The target is the ATP-dependent RNA helicase HrpB C-terminal domain-containing protein from bacteria.

Target sequence: MCEVLWGMLSYGQQQEVRSIAPSHITVPAGSEIRLEYRLGTEAPVLRVRLQECFGLADTPAVDRGRRPVLMELLSPGFKPVQLTSDLRSFWSGTYFEVRKELRRRYPKHSWPENPLEAEAVRGVQKRR

Starting binder sequence: GPEEEDMRLTRLFMRNARRFMREMARRGASPEEIAEVRAVAEQALRNALEDDYRRAYEEDEEDQ

Predicted starting complex, target first:
């Protein structure tokens, strides 16, 4: 049923629906992460590990870019480390508080001082 | 050890979540919006204590 209705839309109409309420967001590390839409909420939640977001300057948004997602940033062990809807502000400030603790807990992972120019990864950084 | 370091991360998460909610209030967010963020933070903490995040993350990929 839904696929029949979807097929009745033009390409432009299909793109409009996807721009309002996408089911997934792809992060710089390449992971395609499902958004959690909740009843009675303003924004969906994106749960993703922090190191997968290096290089991502701005918070992904739904509703044609008008509604930033609520990011639940996770450690490599999938523990919560930050909630934010303003990733740019996070990188310039709170990231450095979080970084200090992450370097203690996960010393084999890379926690760059300049996360916007770093390569996003899923795993630990190997030393040579 | 690792248990202490995880607790430091958890405490930092909660401190920063409270700061985030205070900033929301300062910018005029409604009590309902703030309560929704609080609920997300509380659920994240519960999931972390149950150690279910990694399993759920990976199982979502399998269940698709």
């Amino acid at each position: 049923m839904c696929e029949v209705l979807w097929g009745m839309l033009s390409y432009g109409q299909q793109q409009e629906v996807r721009s309002i309420a996408p089911s997934h967001i792809t992060v710089p590390a390449g992971s395609e992460i499902r958004l959690e839409y909740r009843l009675g909420t303003e924004a969906p939640v994106l749960r993703v590990r922090l190191q997968e977001c290096f290089g991502l300057a701005d918070t992904p948004a739904v509703d044609r870019g008008r509604r930033p997602v609520l990011m639940e940033l996770l450690s490599p062990g999938f523990k919560p480390v930050q909630l934010t809807s303003d990733l740019r502000s996070f990188w310039s400030g709170t990231y450095f508080e979080v970084r200090k603790e992450l370097r203690r807990r996960y010393p084999k992972h890379s926690w760059p001082e300049n996360p916007l120019e770093a390569e996003a990864v899923r795993g630990v950084q190997k030393r040579r | 050890g690792p248990e202490e370091e995880d607790m430091r991360l958890t405490r930092l998460f909660m401190r920063n979540a409270r700061r985030f909610m205070r900033e929301m209030a300062r910018r005029g967010a409604s009590p309902e919006e703030i309560a929704e963020v609080r609920a997300v933070a509380e659920q994240a903490l519960r999931n972390a204590l149950e150690d279910d995040y990694r399993r759920a993350y990976e199982e979502d990929e399998e269940d698709q």

All structures and shifts in binding described here come from computation, not experiment.

## Step 1: F13L

The binder bearing F13L is predicted to stick to the target far worse than the starting design. In the binder's first helix, Phe13 lies against target Pro80, Val81, Gln82 and Leu83. The shorter leucine no longer reaches Leu83, suggesting that this patch needs the length of the aromatic ring. The change is dropped.

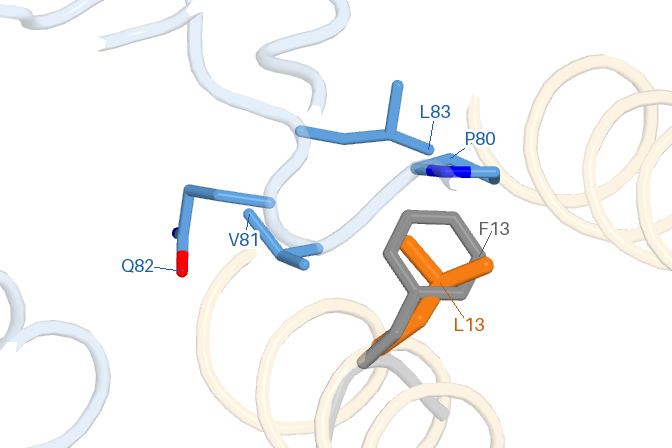
F13L beside target Pro80, Val81, Gln82 and Leu83, with the old side chain gray, the new one orange and target residues blue. Only one of the repeated predictions is pictured each time, with dashes for its possible hydrogen bonds; some don't hold up in repeat predictions, and the text doesn't count them.

## Step 2: E33Q

The E33Q variant, built from the starting design, is computed to be neither stronger nor weaker. Glu33, in the binder's second helix, has no lasting target contact, whereas neutral glutamine hydrogen-bonds to target Glu42. Binder Ala48 and Tyr53 lose hydrogen bonds, which may offset this. Glu33 stays.

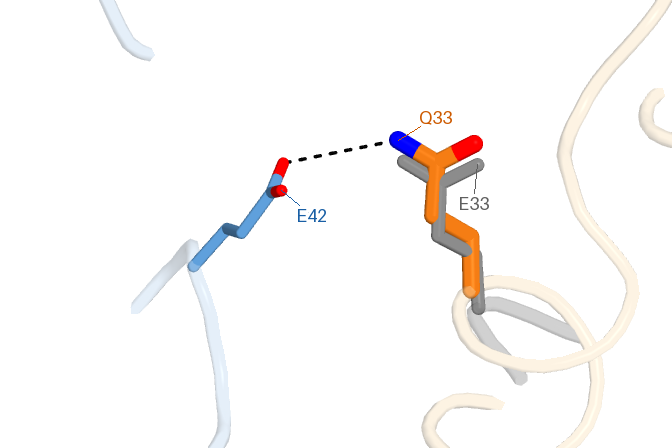
E33Q with target Glu42.

## Step 3: L9I+E36Y

Introduced into the starting design, L9I+E36Y produces a predicted gain in binding. In the first helix, Leu9 touches target Glu101, Leu102 and Arg105; the branched isoleucine keeps Arg105 and trades the others for hydrophobic Val81. In the second helix, binder Glu36 touches target Thr41, while tyrosine rests against Arg38 and Glu42 and hydrogen-bonds to the Ala43 backbone. This step alone cannot apportion the credit. The pair is carried forward as the best design so far.

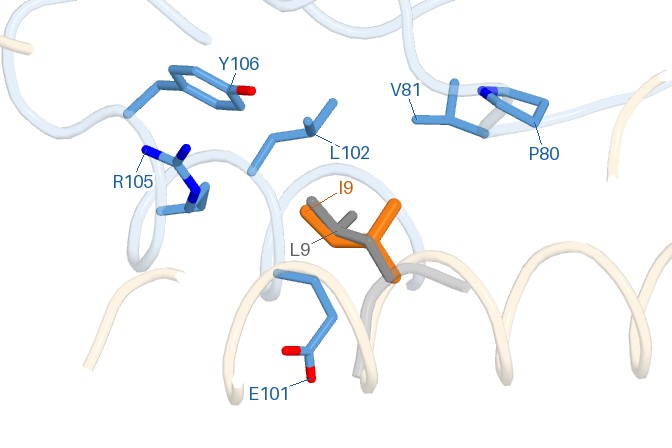
L9I among target residues including Val81, Glu101, Leu102 and Arg105.

## Step 4: F13H

F13H likely makes the binder looser than the best design so far. Histidine keeps target Pro80, Val81 and Gln82 and adds a hydrogen bond to Glu72, but, like leucine, misses Leu83. A smaller, polar ring seems a poor substitute for the hydrophobic surface of Phe13, which is retained.

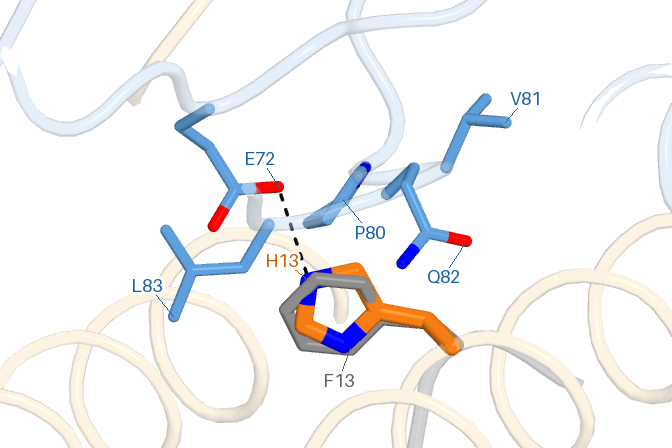
F13H with target Glu72 and Pro80 through Leu83.

## Step 5: Q64L

Put simply, Q64L leaves the binder sticking just as before in the predictions. Neither glutamine nor leucine makes a persistent target contact from the binder's C-terminal tail, so the added hydrophobicity apparently has nothing to act on. The change is not kept.

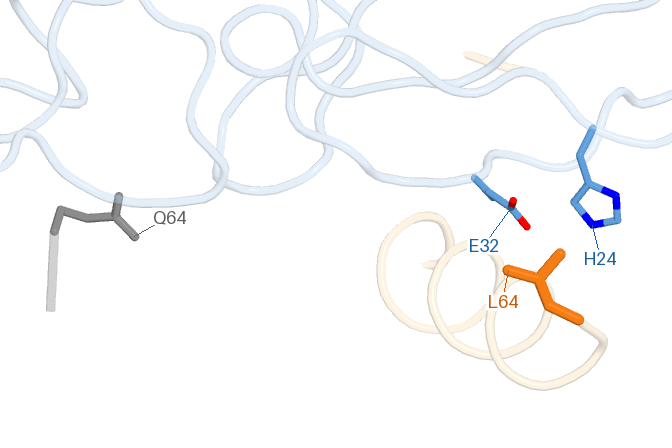
Q64L with target His24 and Glu32, the old binder superposed on the new pose.

## Step 6: R8M+F13I

The binder with R8M+F13I is predicted to underperform the best design so far. Arg8, in the first helix, forms a salt bridge with target Glu101, although it lies near the like-charged Arg104; uncharged methionine only grazes both. Isoleucine at binder position 13 gives up target Val81 and Leu83, and binder Asn16 loses its hydrogen bond to target Gln82. Either change could be responsible, and both are dropped.

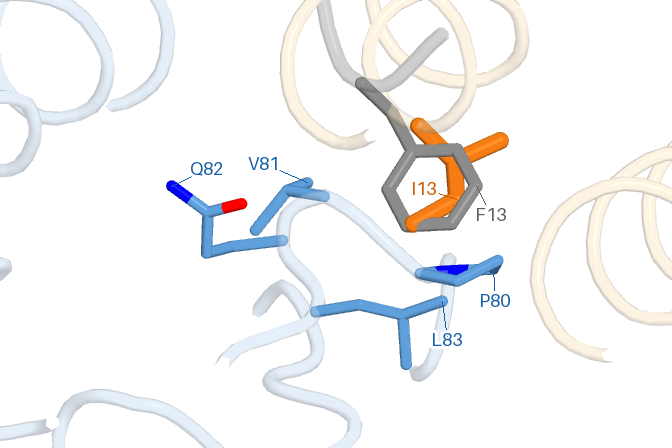
F13I with target Pro80 through Leu83.

## Step 7: F13L

The binder bearing F13L, now alongside Ile9 and Tyr36, is expected to stick worse than the best design so far. Leucine again falls short of target Leu83. The penalty is more moderate than in step 1, but its recurrence supports the need for a large hydrophobic side chain, and Phe13 remains.

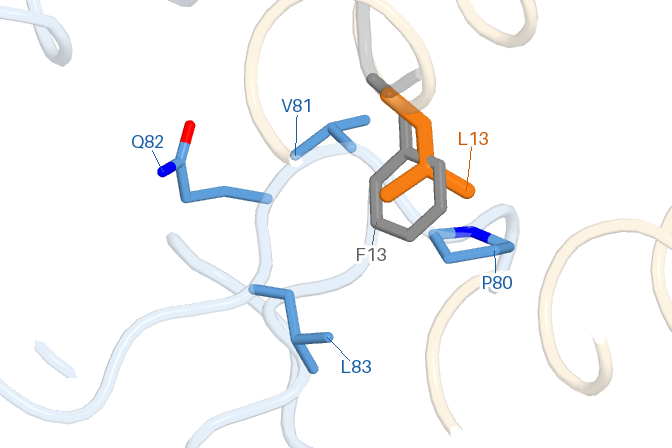
F13L with target Pro80 through Leu83.

## Step 8: E5R+A41V

The E5R+A41V variant is modelled as a much weaker binder than the best design so far, and it adopts a different pose. Binder Glu5 lies against target Arg104 and Arg105, and binder Ala41, in the second helix, brushes Leu83. Neither replacement holds a target contact. Charge repulsion at position 5 or crowding at position 41 could be the cause, but the two are not separated. Neither is kept.

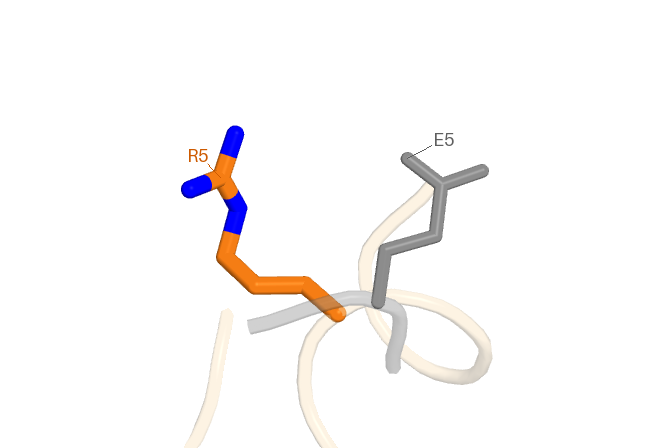
E5R, with the old binder superposed on the new pose and no target residue near enough to draw.

## Step 9: D6R

Introduced into the best design so far, D6R produces a computed loss in binding. Asp6, early in the first helix, forms a salt bridge with target Arg105, whereas arginine finds no stable partner. Reversing the charge probably turns attraction into repulsion, and binder Glu5 also loses touch with target Arg104. Asp6 is retained.

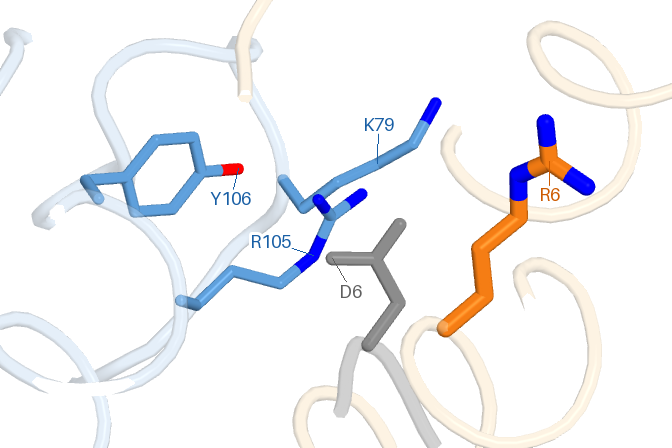
D6R with target Lys79, Arg105 and Tyr106.

## Step 10: Y36E

Y36E likely makes the binder neither tighter nor looser than the best design so far. The restored glutamate returns to target Thr41, giving up the tyrosine's contacts with Arg38, Glu42 and the Ala43 backbone. Because this variant differs from the start only by L9I, the isoleucine probably accounts for most of the predicted gain in step 3. With nothing gained by reverting, Tyr36 stays.

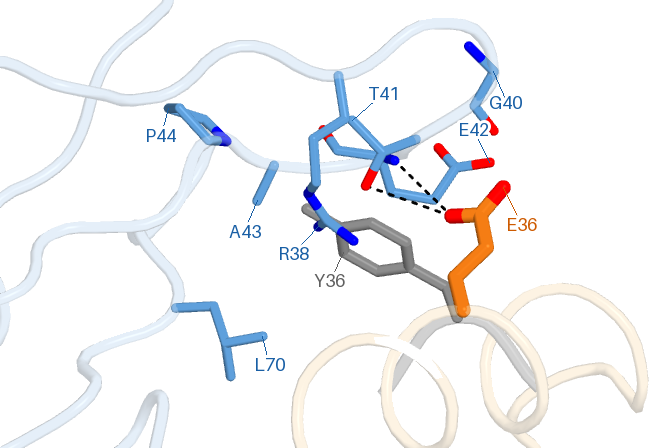
Y36E among target residues including Arg38, Thr41, Glu42 and Ala43.

## Step 11: A48W

Put simply, A48W makes this binder stick less tightly in the model. Ala48, in the second helix, sits against target Pro80, and tryptophan touches Lys79 as well. The contacts do not explain the loss, though the bulky ring may fit poorly against this target loop. The change is dropped.

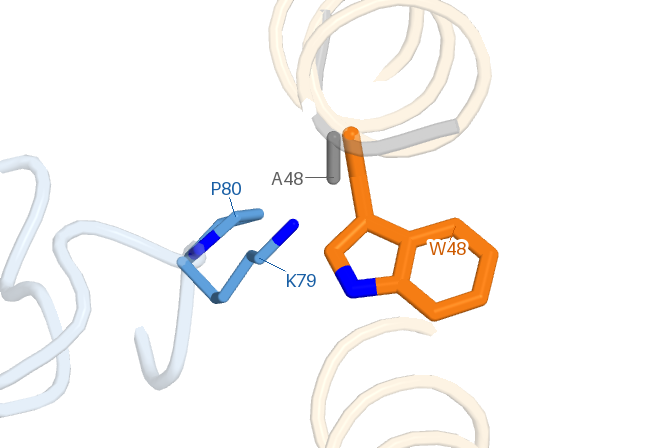
A48W with target Lys79 and Pro80.

## Step 12: D6G+F20V

The binder with D6G+F20V is computed to underperform the best design so far. Glycine removes the salt bridge to target Arg105 and may destabilize the helix, although binder Glu5 takes over the pairing. Further along that helix, Phe20 covers target Thr84 and Ser85, while the smaller valine only skims Gln82 and Leu83. The cost cannot be assigned to either change, and both are discarded.

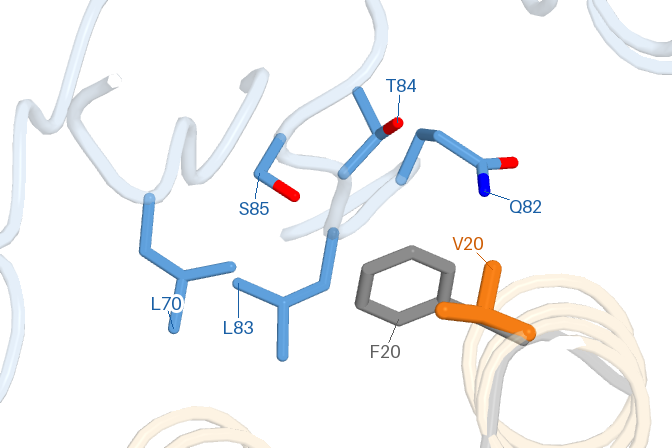
F20V with target Leu70 and Gln82 through Ser85.

## Step 13: A48Y

The binder bearing A48Y is predicted to stick worse than the best design so far. Like tryptophan, tyrosine adds target Lys79 to the alanine's contact with Pro80 without benefit. That both aromatics fare poorly suggests limited room here, and Ala48 stays.

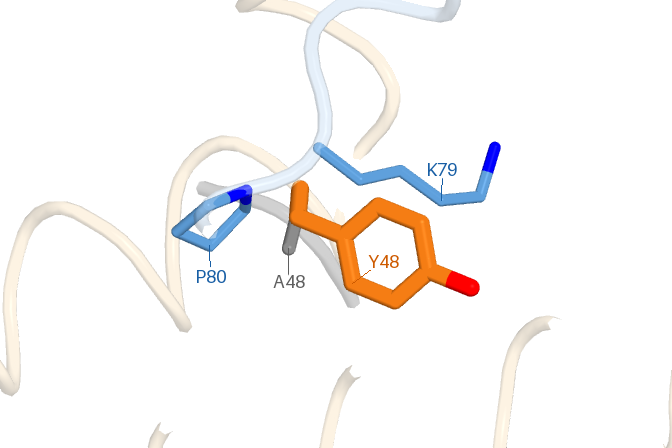
A48Y with target Lys79 and Pro80.

## Step 14: D6W+V37M

The D6W+V37M variant is predicted to be far weaker than the best design so far. Tryptophan leans on target Lys79 and forfeits the Asp6 salt bridge to Arg105. In the second helix, methionine makes fuller contact with target Leu70 and Leu83 than Val37 does. The lost salt bridge is a plausible cause, given step 9, but the methionine may also contribute. Neither is kept.

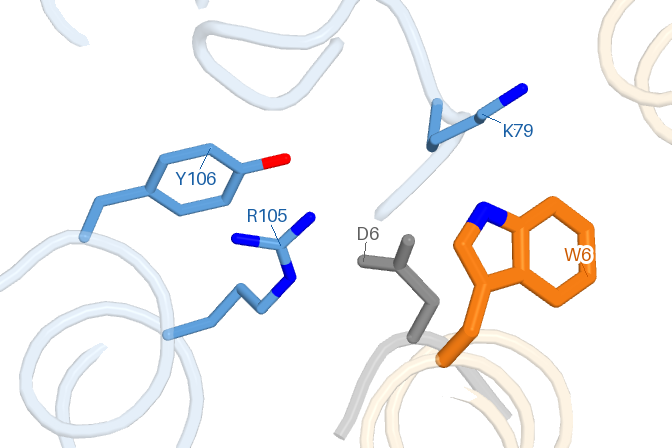
D6W with target Lys79, Arg105 and Tyr106.

## Step 15: A44R

Introduced into the best design so far, A44R produces a predicted gain in binding. Ala44, in the second helix, touches only target Pro80. The long, positively charged arginine instead forms salt bridges with target Glu36 and Glu72, which apparently outweigh its closeness to target Arg38 and Arg47. In the first helix, binder Asp6 and Ile9 gain contact with target Lys79, and binder Thr10 hydrogen-bonds to it. The variant becomes the best design so far.

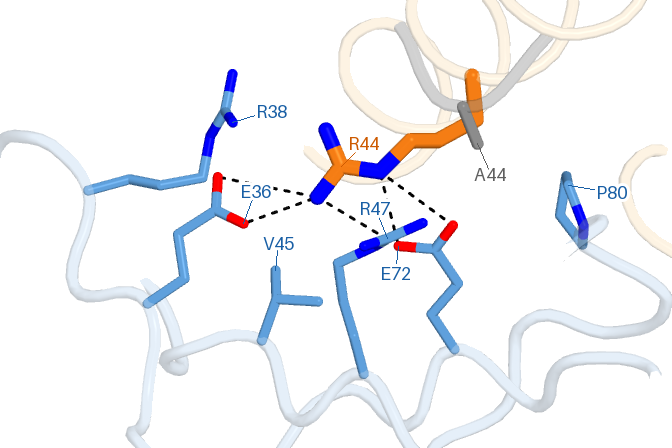
A44R among target residues including Glu36, Arg38, Arg47, Glu72 and Pro80.

## Step 16: E5Q

E5Q likely leaves the binder neither tighter nor looser than the best design so far. Glutamine lies along target Arg104 and Arg105 just as glutamate does, so a negative charge seems unnecessary at binder position 5. The change is not carried forward.

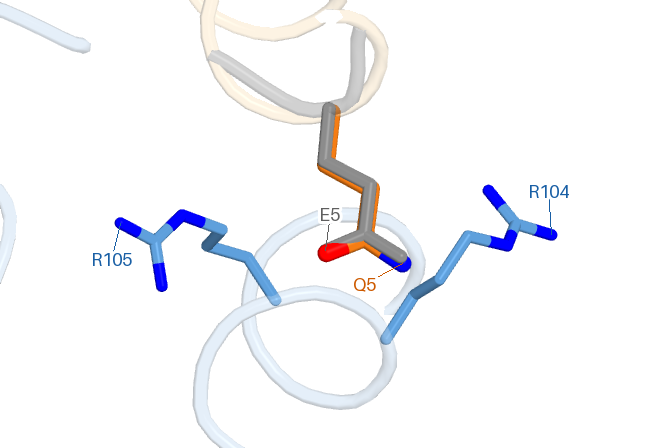
E5Q with target Arg104 and Arg105.

## Step 17: F20E+A41G

Put simply, F20E+A41G makes this binder stick about as well as the best design so far, by prediction. Binder Phe20 rests on target Leu83, Thr84 and Ser85; glutamate loses Ser85 but keeps the others and hydrogen-bonds to Thr84, perhaps compensating for the missing ring. At binder position 41, glycine brushes target Leu83 as lightly as alanine does. Neither change is adopted.

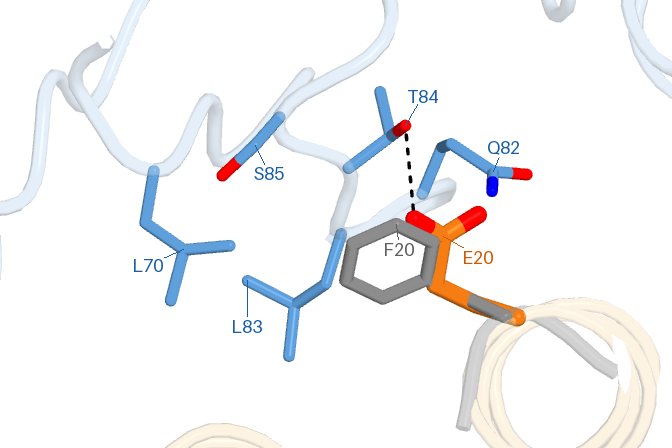
F20E with target Leu70 and Gln82 through Ser85.

## What the target favors

The best design overall carries L9I+E36Y+A44R. It is predicted to bind better than the start, with a confidently modelled interface.

Final binder sequence: GPEEEDMRITRLFMRNARRFMREMARRGASPEEIAYVRAVAEQRLRNALEDDYRRAYEEDEEDQ

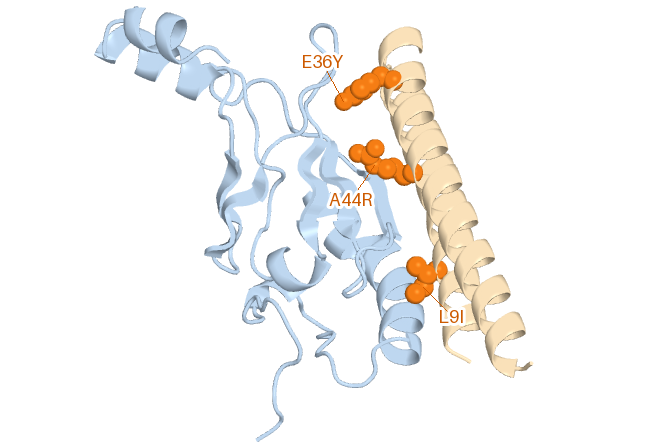
The final complex, with the target pale blue, the binder pale orange and the side chains that differ from the start as orange spheres.

The predictions favor a hydrophobic center with complementary charges around it. On the binder's first helix, Phe13 spans target Pro80 through Leu83 and does better than the smaller or more polar residues tried. Isoleucine appears preferable to leucine at binder position 9, ending up between target Lys79 and Arg105. An acidic side chain is favored at binder position 6, paired with target Arg105. Binder Arg8 also pairs with target Glu101, though its contribution is not isolated.

On the second helix, the predictions favor a long, basic side chain at position 44 to reach target Glu36 and Glu72, and a small one at position 48 against target Pro80. Binder positions 5, 33, 36 and 64 tolerate the glutamine, glutamine, glutamate and leucine tried there, respectively, and position 20 accepts glutamate when combined with Gly41.

The predictions argue against shrinking binder Phe13, removing the acid at position 6 and placing aromatics at position 48. Arginine at position 5 combined with valine at position 41 is also best avoided. Extra contacts alone do not reliably improve predicted binding.